Engineer: The target is a tail terminator from Holosalinivirus, possibly just one domain of it: MIRPRKALRAELYRVLNEALSVDVVVQRQTESASEELVMIEAPSTPKRGDIKADTGHRIDQTVRIHTRFPKGAADVSRREELASQAIDALDAATIDPTDHRVVHWPREPDEEDPVGYDLDGGDRALDLLLTYRLHTQIKATI

The starting design is a 65-residue minibinder: SYYPFTEEFIRDTSEDVMDDNNVKYTEKQVEAIVKYLSEQGEKVYKYMKDDDGLEDAIEEILKAQ

Folding the sequences together gives this model.
Amino acid sequence: MIRPRKALRAELYRVLNEALSVDVVVQRQTESASEELVMIEAPSTPKRGDIKADTGHRIDQTVRIHTRFPKGAADVSRREELASQAIDALDAATIDPTDHRVVHWPREPDEEDPVGYDLDGGDRALDLLLTYRLHTQIKATI
Amino acid sequence: SYYPFTEEFIRDTSEDVMDDNNVKYTEKQVEAIVKYLSEQGEKVYKYMKDDDGLEDAIEEILKAQ
């Protein structure tokens, strides 16, 4: 049986990579040079009380929309366009991880708009964090 | 070196793998895995070059205990 967080990230990669024209990655420690990137974030930061009851897991899954612009050329509209595309793709898909069922896929994630930051070479990054708060269960064939 | 994992990253990943495996964990257990993988991980787990490899190594350690 595949681990539920691993199965979930693999399924999100399948959906987002098929739907989006930008690079999609599972981010842990890997850097990408891409100017536009959708990151399926790992690891999560679980609370110690997140050791689950006998029926499933509670997973906060963040998808990060990363855009990079030349100094003075930041384009919030492009970031919002990518975010809308990612949200729509995940809402339209049947999210069906291997060995695990997502009980309910929320229509809208929680959004966090952190302060933009400068990169080496003078480019400016604008990120948007899309966090889906999920409940997964082991599929009934167990 | 090309061993890309910080102690913080190994710690957070270990907690995810433990939760996924329904393993109650203490801070002491997590720090033992972090220390082991920080010191010996590259040598012992030559295939552990990406994030999936790190998770698999952690799961292997947990199942061996």

How does it sit on the target?

Analyst: Every structure and binding outcome here comes from computer prediction, not from measurement. The binder lays helices 1 and 4 against a positively charged site. On helix 1, D16, D19 and D20 form salt bridges with the target's R5, while F9 rests against the target's R28 and P43. On helix 4, D51 pairs with the target's R28, and E55, D56 and E59 share its R3, K6 and R9. Each candidate is compared with the template, meaning the best design so far, which begins as this one.

Engineer: What does D19K do in helix 1?

Analyst: It is predicted to be strongly deleterious. The binder's D19 has a salt bridge with the target's R5 and a backbone hydrogen bond with its H57. With lysine, no reliable bound arrangement emerges, probably because a positive charge now faces the arginine. The template stays.

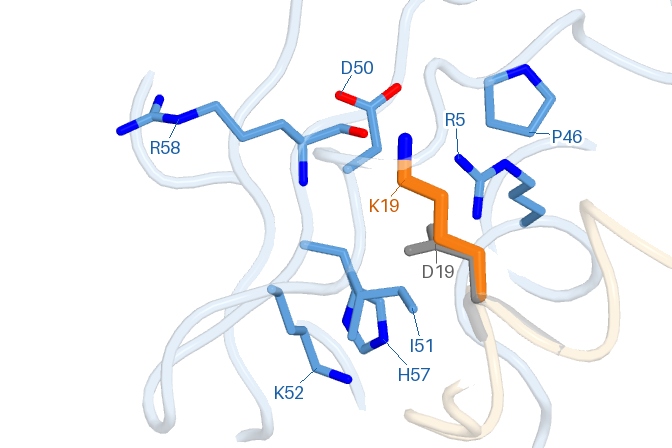
D19K overlaid on the template's pose near target R5 and H57, with the old side chain gray, the new one orange and target residues blue. Only one of the repeated predictions is pictured each time, with dashes for its possible hydrogen bonds; the text goes by what most predictions agree on, which may be fewer bonds.

Engineer: How about F9Y+D51I, in helices 1 and 4?

Analyst: The pair is computed to be favorable and becomes the template. Y9 keeps the contact with the target's P43, leaves R28, and adds packing on A42 and a hydrogen bond to Q27. I51 gives up the aspartate's salt bridge with R28 to lie against the target's R9, Q27 and A42, with a backbone hydrogen bond to Q27. The binder's D16 also shifts, gaining a backbone hydrogen bond with R5 but losing its P43 contact and one bond to S44. Better nonpolar packing around A42 may outweigh the lost charge pair, though neither mutation can be credited alone.

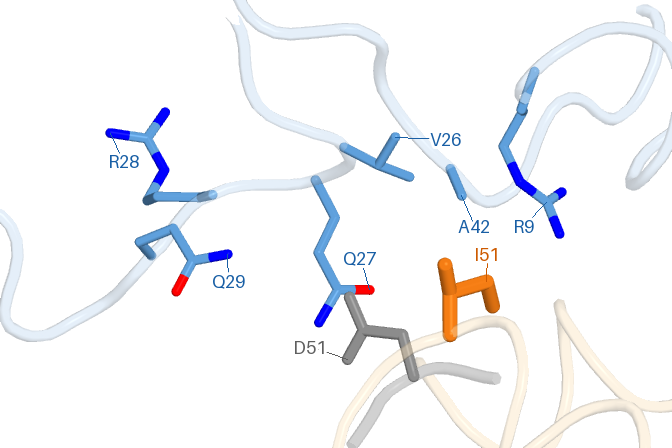
D51I among target R9, Q27, R28 and A42.

Engineer: And D19I+D50F?

Analyst: This candidate is computed to be highly unfavorable, with no dependable placement on the target. Isoleucine cannot keep D19's salt bridge with the target's R5. The binder's D50, in a loop, only grazes the target's Q27, so the lost bridge is the likelier cause, although the bulky phenylalanine may contribute.

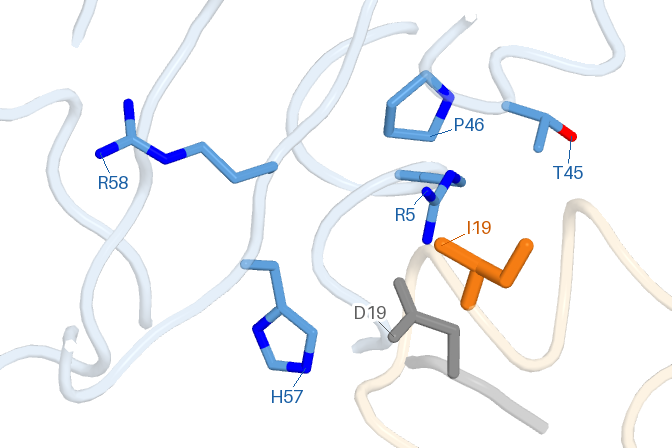
D19I overlaid on the template's pose beside target R5 and H57.

Engineer: What comes of D16E+D56E?

Analyst: The prediction is strongly deleterious, and the binding mode becomes uncertain. The binder's D16 pairs with the target's R5 and hydrogen bonds to S44 and T45, while D56 bridges to the target's R3 and K6. Both charges are preserved, so the extra carbon in glutamate may push one or both carboxylates out of position.

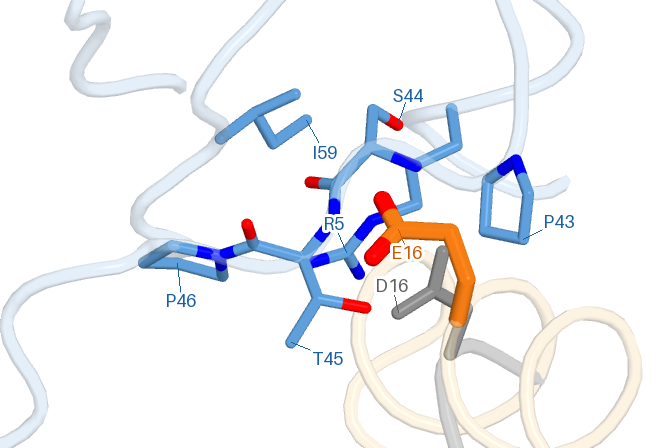
D16E overlaid on the template's pose near target R5, S44 and T45.

Engineer: Take V17A+D19E, both in helix 1.

Analyst: Together they are computed to be very unfavorable, leaving no trustworthy pose. The binder's V17 hardly meets the target's R3, but shrinking it could loosen the binder's own packing. E19 keeps the charge that pairs with the target's R5, yet may be too long for that geometry.

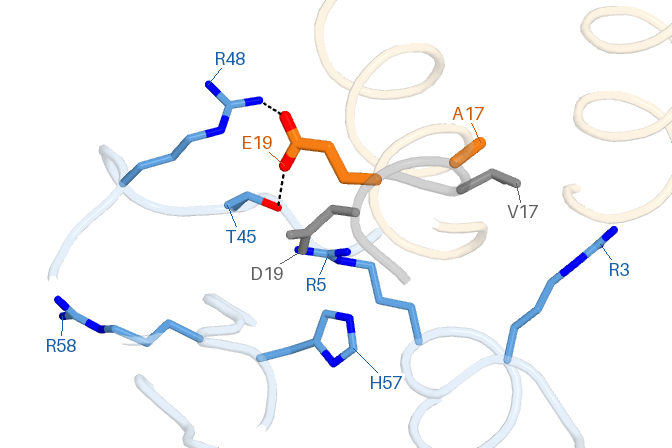
V17A+D19E near target R3, R5 and H57.

Engineer: What about D50E+I51Y, at the start of helix 4?

Analyst: That is predicted to be severely deleterious, and the binder finds no clear seat. D50 has little contact to lose, whereas I51 fits against the target's R9, Q27 and A42. A tyrosine ring may suit that spot less well than a compact branched chain.

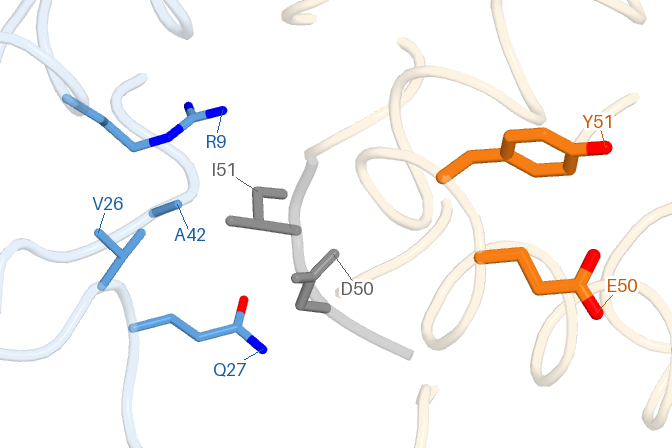
D50E+I51Y overlaid on the template's pose by target R9, Q27 and A42.

Engineer: How does D19I+D20M fare?

Analyst: It is computed to be strongly unfavorable, with no reliable complex. The binder's D20 nestles against the target's R3, P4 and R5, and like D19 it has a salt bridge with R5 and a backbone hydrogen bond with H57. Two nonpolar replacements remove both bridges, which probably leaves that arginine poorly compensated.

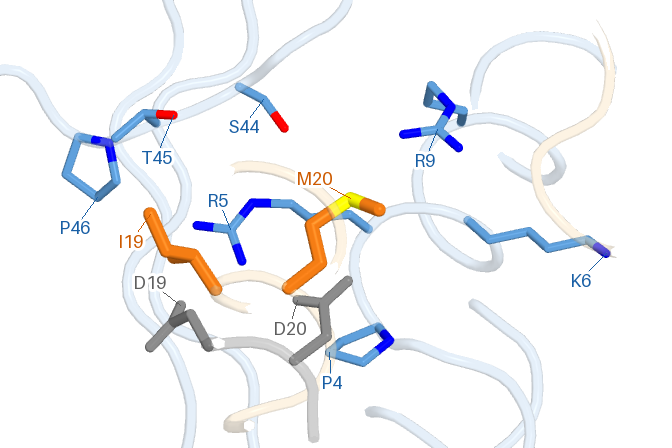
D19I+D20M overlaid on the template's pose near target P4, R5 and K6.

Engineer: And N21H, further along that helix?

Analyst: It is predicted to be deleterious by a wide margin. The asparagine only brushes the target's R3, and histidine packs against it. Elsewhere, however, the binder's D16 loses its backbone hydrogen bond with R5, N22 loses its bond to H57, and I51 leaves Q27. The ring seems to gain a local contact by unsettling the wider fit.

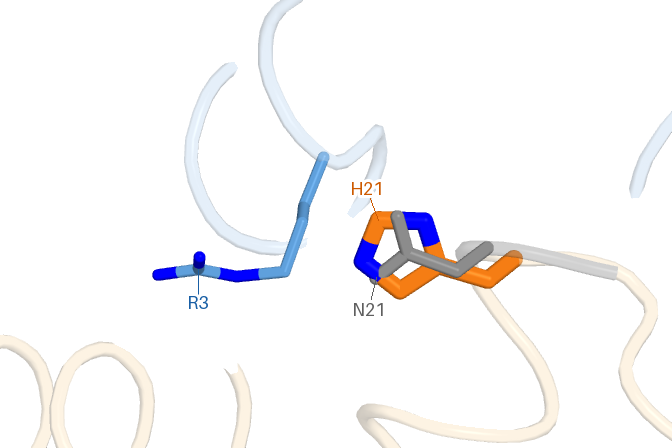
N21H beside target R3.

Engineer: What happens with E55L in helix 4?

Analyst: The effect is computed to be highly unfavorable. The binder's E55 forms salt bridges with both R3 and R9 of the target, and with leucine the docking is unresolved. This mutation comes alone, so it is good evidence that the position wants an acid between those arginines.

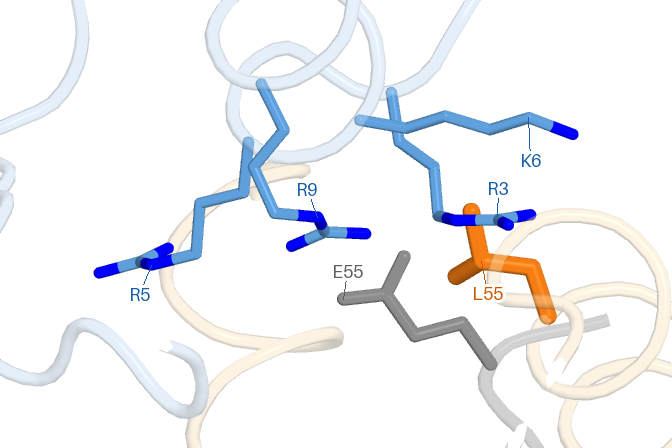
E55L overlaid on the template's pose near target R3, K6 and R9.

Engineer: Consider D16A+D20S.

Analyst: This pair is predicted to be strongly deleterious, and no convincing pose remains. Two salt bridges with the target's R5 are removed, and alanine cannot make D16's side-chain hydrogen bonds around the target's S44 and T45. These small residues probably leave too little to hold helix 1 in place.

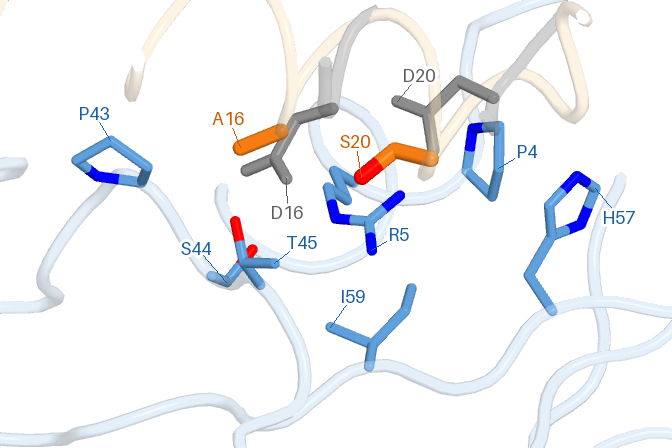
D16A+D20S overlaid on the template's pose near target R5, S44 and T45.

Engineer: What about D20T by itself?

Analyst: Alone, it is computed to be very unfavorable, again without a dependable pose. Threonine is close to aspartate in size, but it is branched and cannot form the salt bridge with the target's R5. The charge or shape of the binder's D20 appears to matter in its own right.

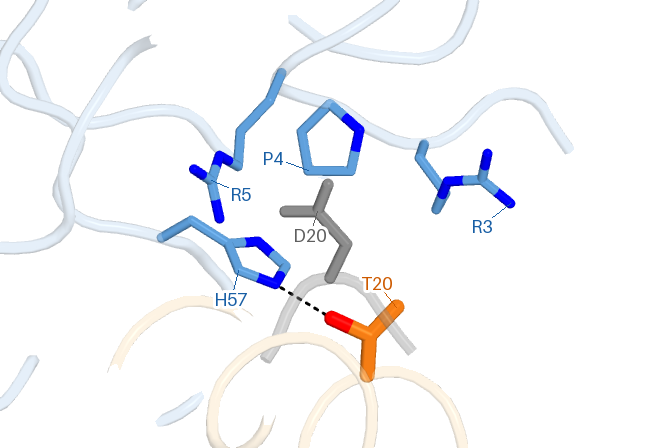
D20T beside target R3, P4, R5 and H57.

Engineer: How does T6D do, in the loop before helix 1?

Analyst: It is predicted to be beneficial, and this candidate becomes the template. Neither threonine nor aspartate holds a steady contact with the target here, although the binder's D16 regains a hydrogen bond to the target's S44. The contacts explain little. Added negative charge may suit the basic site, or aspartate may stabilize the start of the helix.

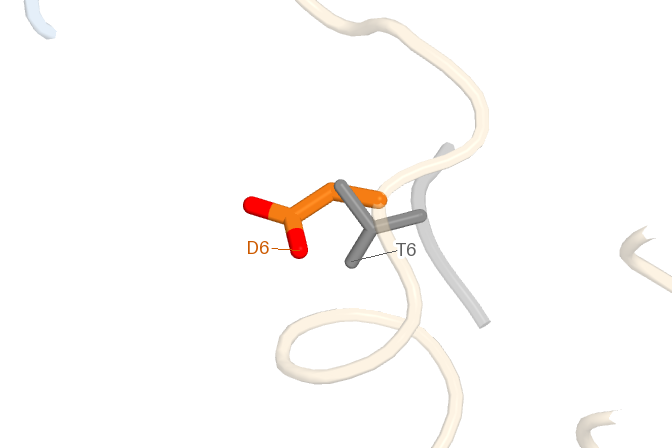
T6D, with no target residue close enough to be drawn.

Engineer: And D12E+N21L, both in helix 1?

Analyst: The combination is computed to be strongly unfavorable, with no clear binding mode. In the template, D12 pairs with the target's R28 and rests on P43, while N21 just reaches the target's R3. Glutamate might disturb that pairing, or leucine might be troublesome at 21, as histidine is. This candidate cannot separate the two.

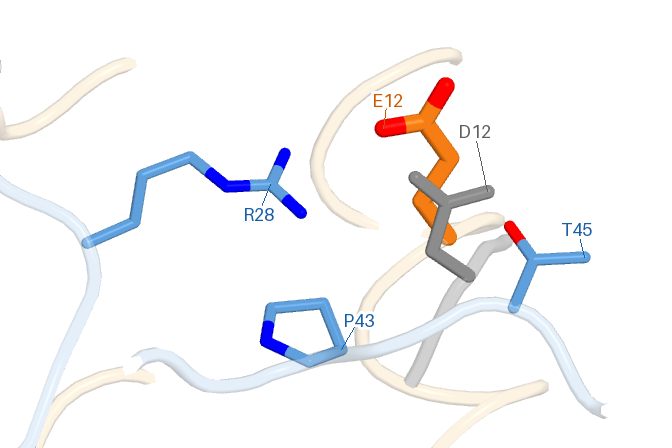
D12E overlaid on the template's pose near target R28, P43 and T45.

Engineer: What does D20E+D56Q give?

Analyst: A severely deleterious result is predicted, with the binder's position left in doubt. Glutamate lengthens a side chain that sits close against the target's R3, P4 and R5, including a hydrogen bond to the R5 backbone. Glutamine removes the charge D56 offers to the target's R3 and K6. Either could be responsible.

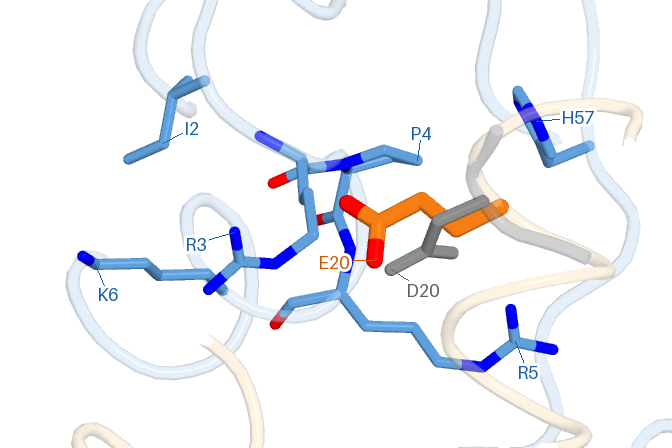
D20E overlaid on the template's pose by target R3, P4 and R5.

Engineer: How about Y2T+I51Y?

Analyst: It is computed to be unfavorable, and greatly so. The binder's Y2 has only a glancing contact with the target's E31, and threonine has no steady one. Y51 keeps the packing on the target's R9 and A42 and adds Q27 and P43, but the binder's D52 loses touch with K6. Both candidates with Y51 fall well short, which suggests a poor fit despite the wider contact, though each carries another mutation.

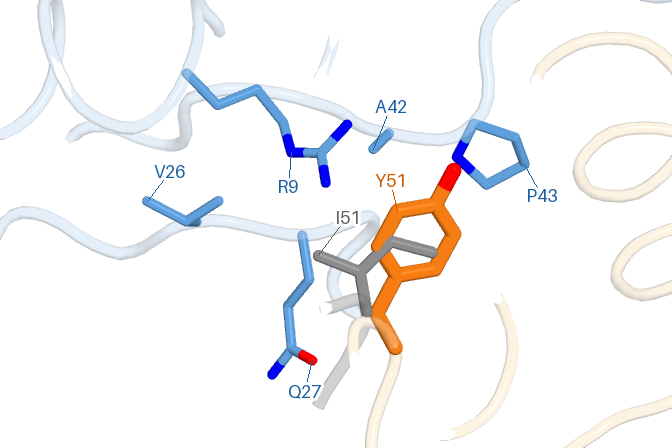
I51Y among target R9, Q27, A42 and P43.

Engineer: What about K49T, in helix 3?

Analyst: The prediction is strongly deleterious, and no reliable pose is found. The binder's K49 scarcely reaches the target's Q27, so its contacts do not explain this. The lysine may instead support the binder's own structure leading into helix 4.

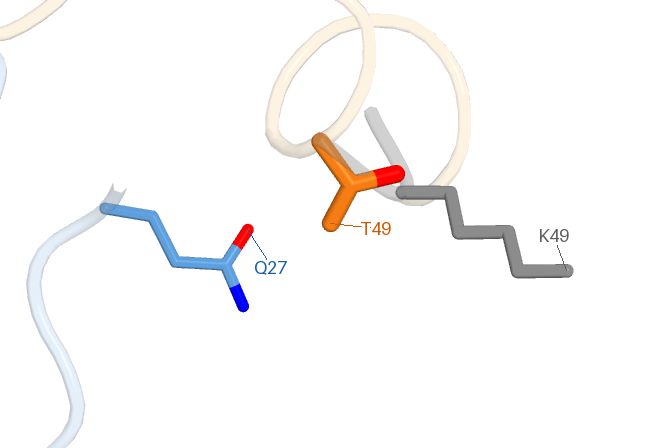
K49T overlaid on the template's pose near target Q27.

Engineer: And K49R+E55S?

Analyst: These are computed to be highly unfavorable, with no settled placement. Arginine keeps the charge at 49, on the fringe of the target's Q27, while serine removes E55's bridges to the target's R3 and R9. That echoes E55L, but position 49 is also sensitive, so the blame may be shared.

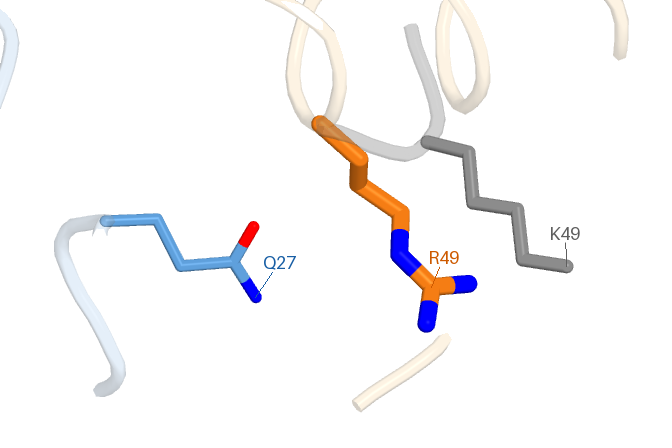
K49R overlaid on the template's pose near target Q27.

Engineer: What comes of D12E+D16N in helix 1?

Analyst: This pair is predicted to be beneficial and becomes the template. E12 gives up the salt bridge with the target's R28 and lies across P43 and P46. N16 loses the bridge with the target's R5 but still packs against it, keeps both hydrogen bonds to S44, and adds a P43 contact and a backbone hydrogen bond with R5. Asparagine preserves aspartate's length and polarity, unlike glutamate or alanine, so fit may matter more than charge at 16. Neither mutation is isolated here, but E12 is evidently tolerated, which casts suspicion on N21L in the earlier pairing.

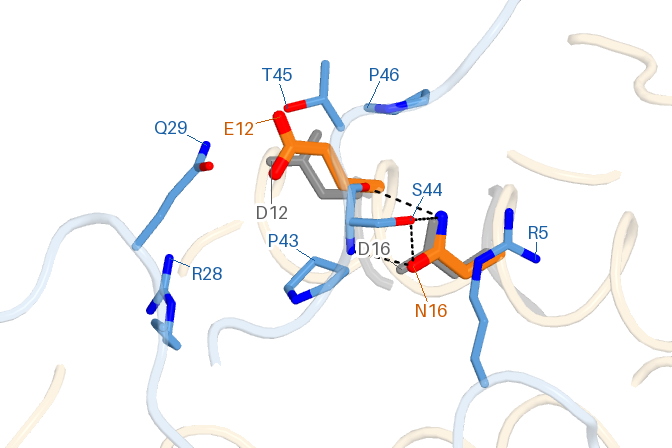
D12E+D16N near target R5, R28, P43, S44 and P46.

Engineer: Which design is best overall?

Analyst: The one carrying T6D+F9Y+D12E+D16N+D51I, which is computed to be far more favorable than the start and has a confidently predicted interface: SYYPFDEEYIRETSENVMDDNNVKYTEKQVEAIVKYLSEQGEKVYKYMKDIDGLEDAIEEILKAQ

In this complex, the binder's D6 forms a salt bridge with the target's R28, which Y3 and Y9 also pack against.

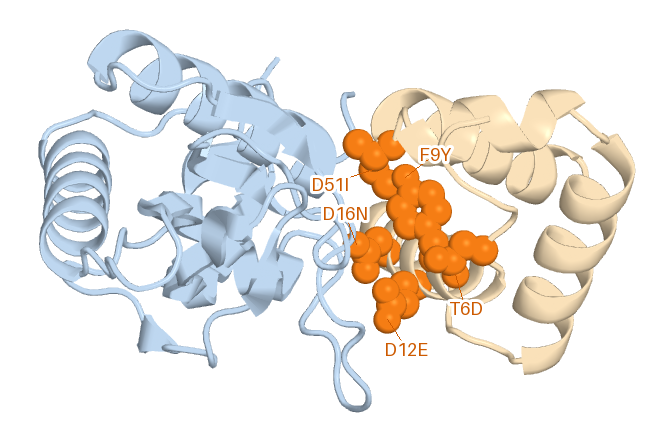
The whole final complex, with the target pale blue, the binder pale orange and side chains that differ from the start as orange spheres.

Engineer: So what does this target want from a binder?

Analyst: The predictions favor acids placed precisely against its basic patch. The binder's D19 and D20 serve the target's R5, and E55 spans R3 and R9, with D56 and E59 also meeting R3. Single mutations support 19, 20 and 55 most directly. Position 16 appears to need a short polar side chain that bonds to the target's S44, and it can be neutral.

Around the target's A42, P43 and P46, the predictions favor packing, supplied by tyrosine at 9, glutamate at 12 and isoleucine at 51, though these arrive in pairs. Aspartate is preferred to threonine at 6.

They argue against a positive charge at 19, removing the acid at 20 or 55, and replacing N21 or K49 merely because they touch so little. With less certainty, they also discourage tyrosine at 51 and lengthening 16, 19 or 20 to glutamate.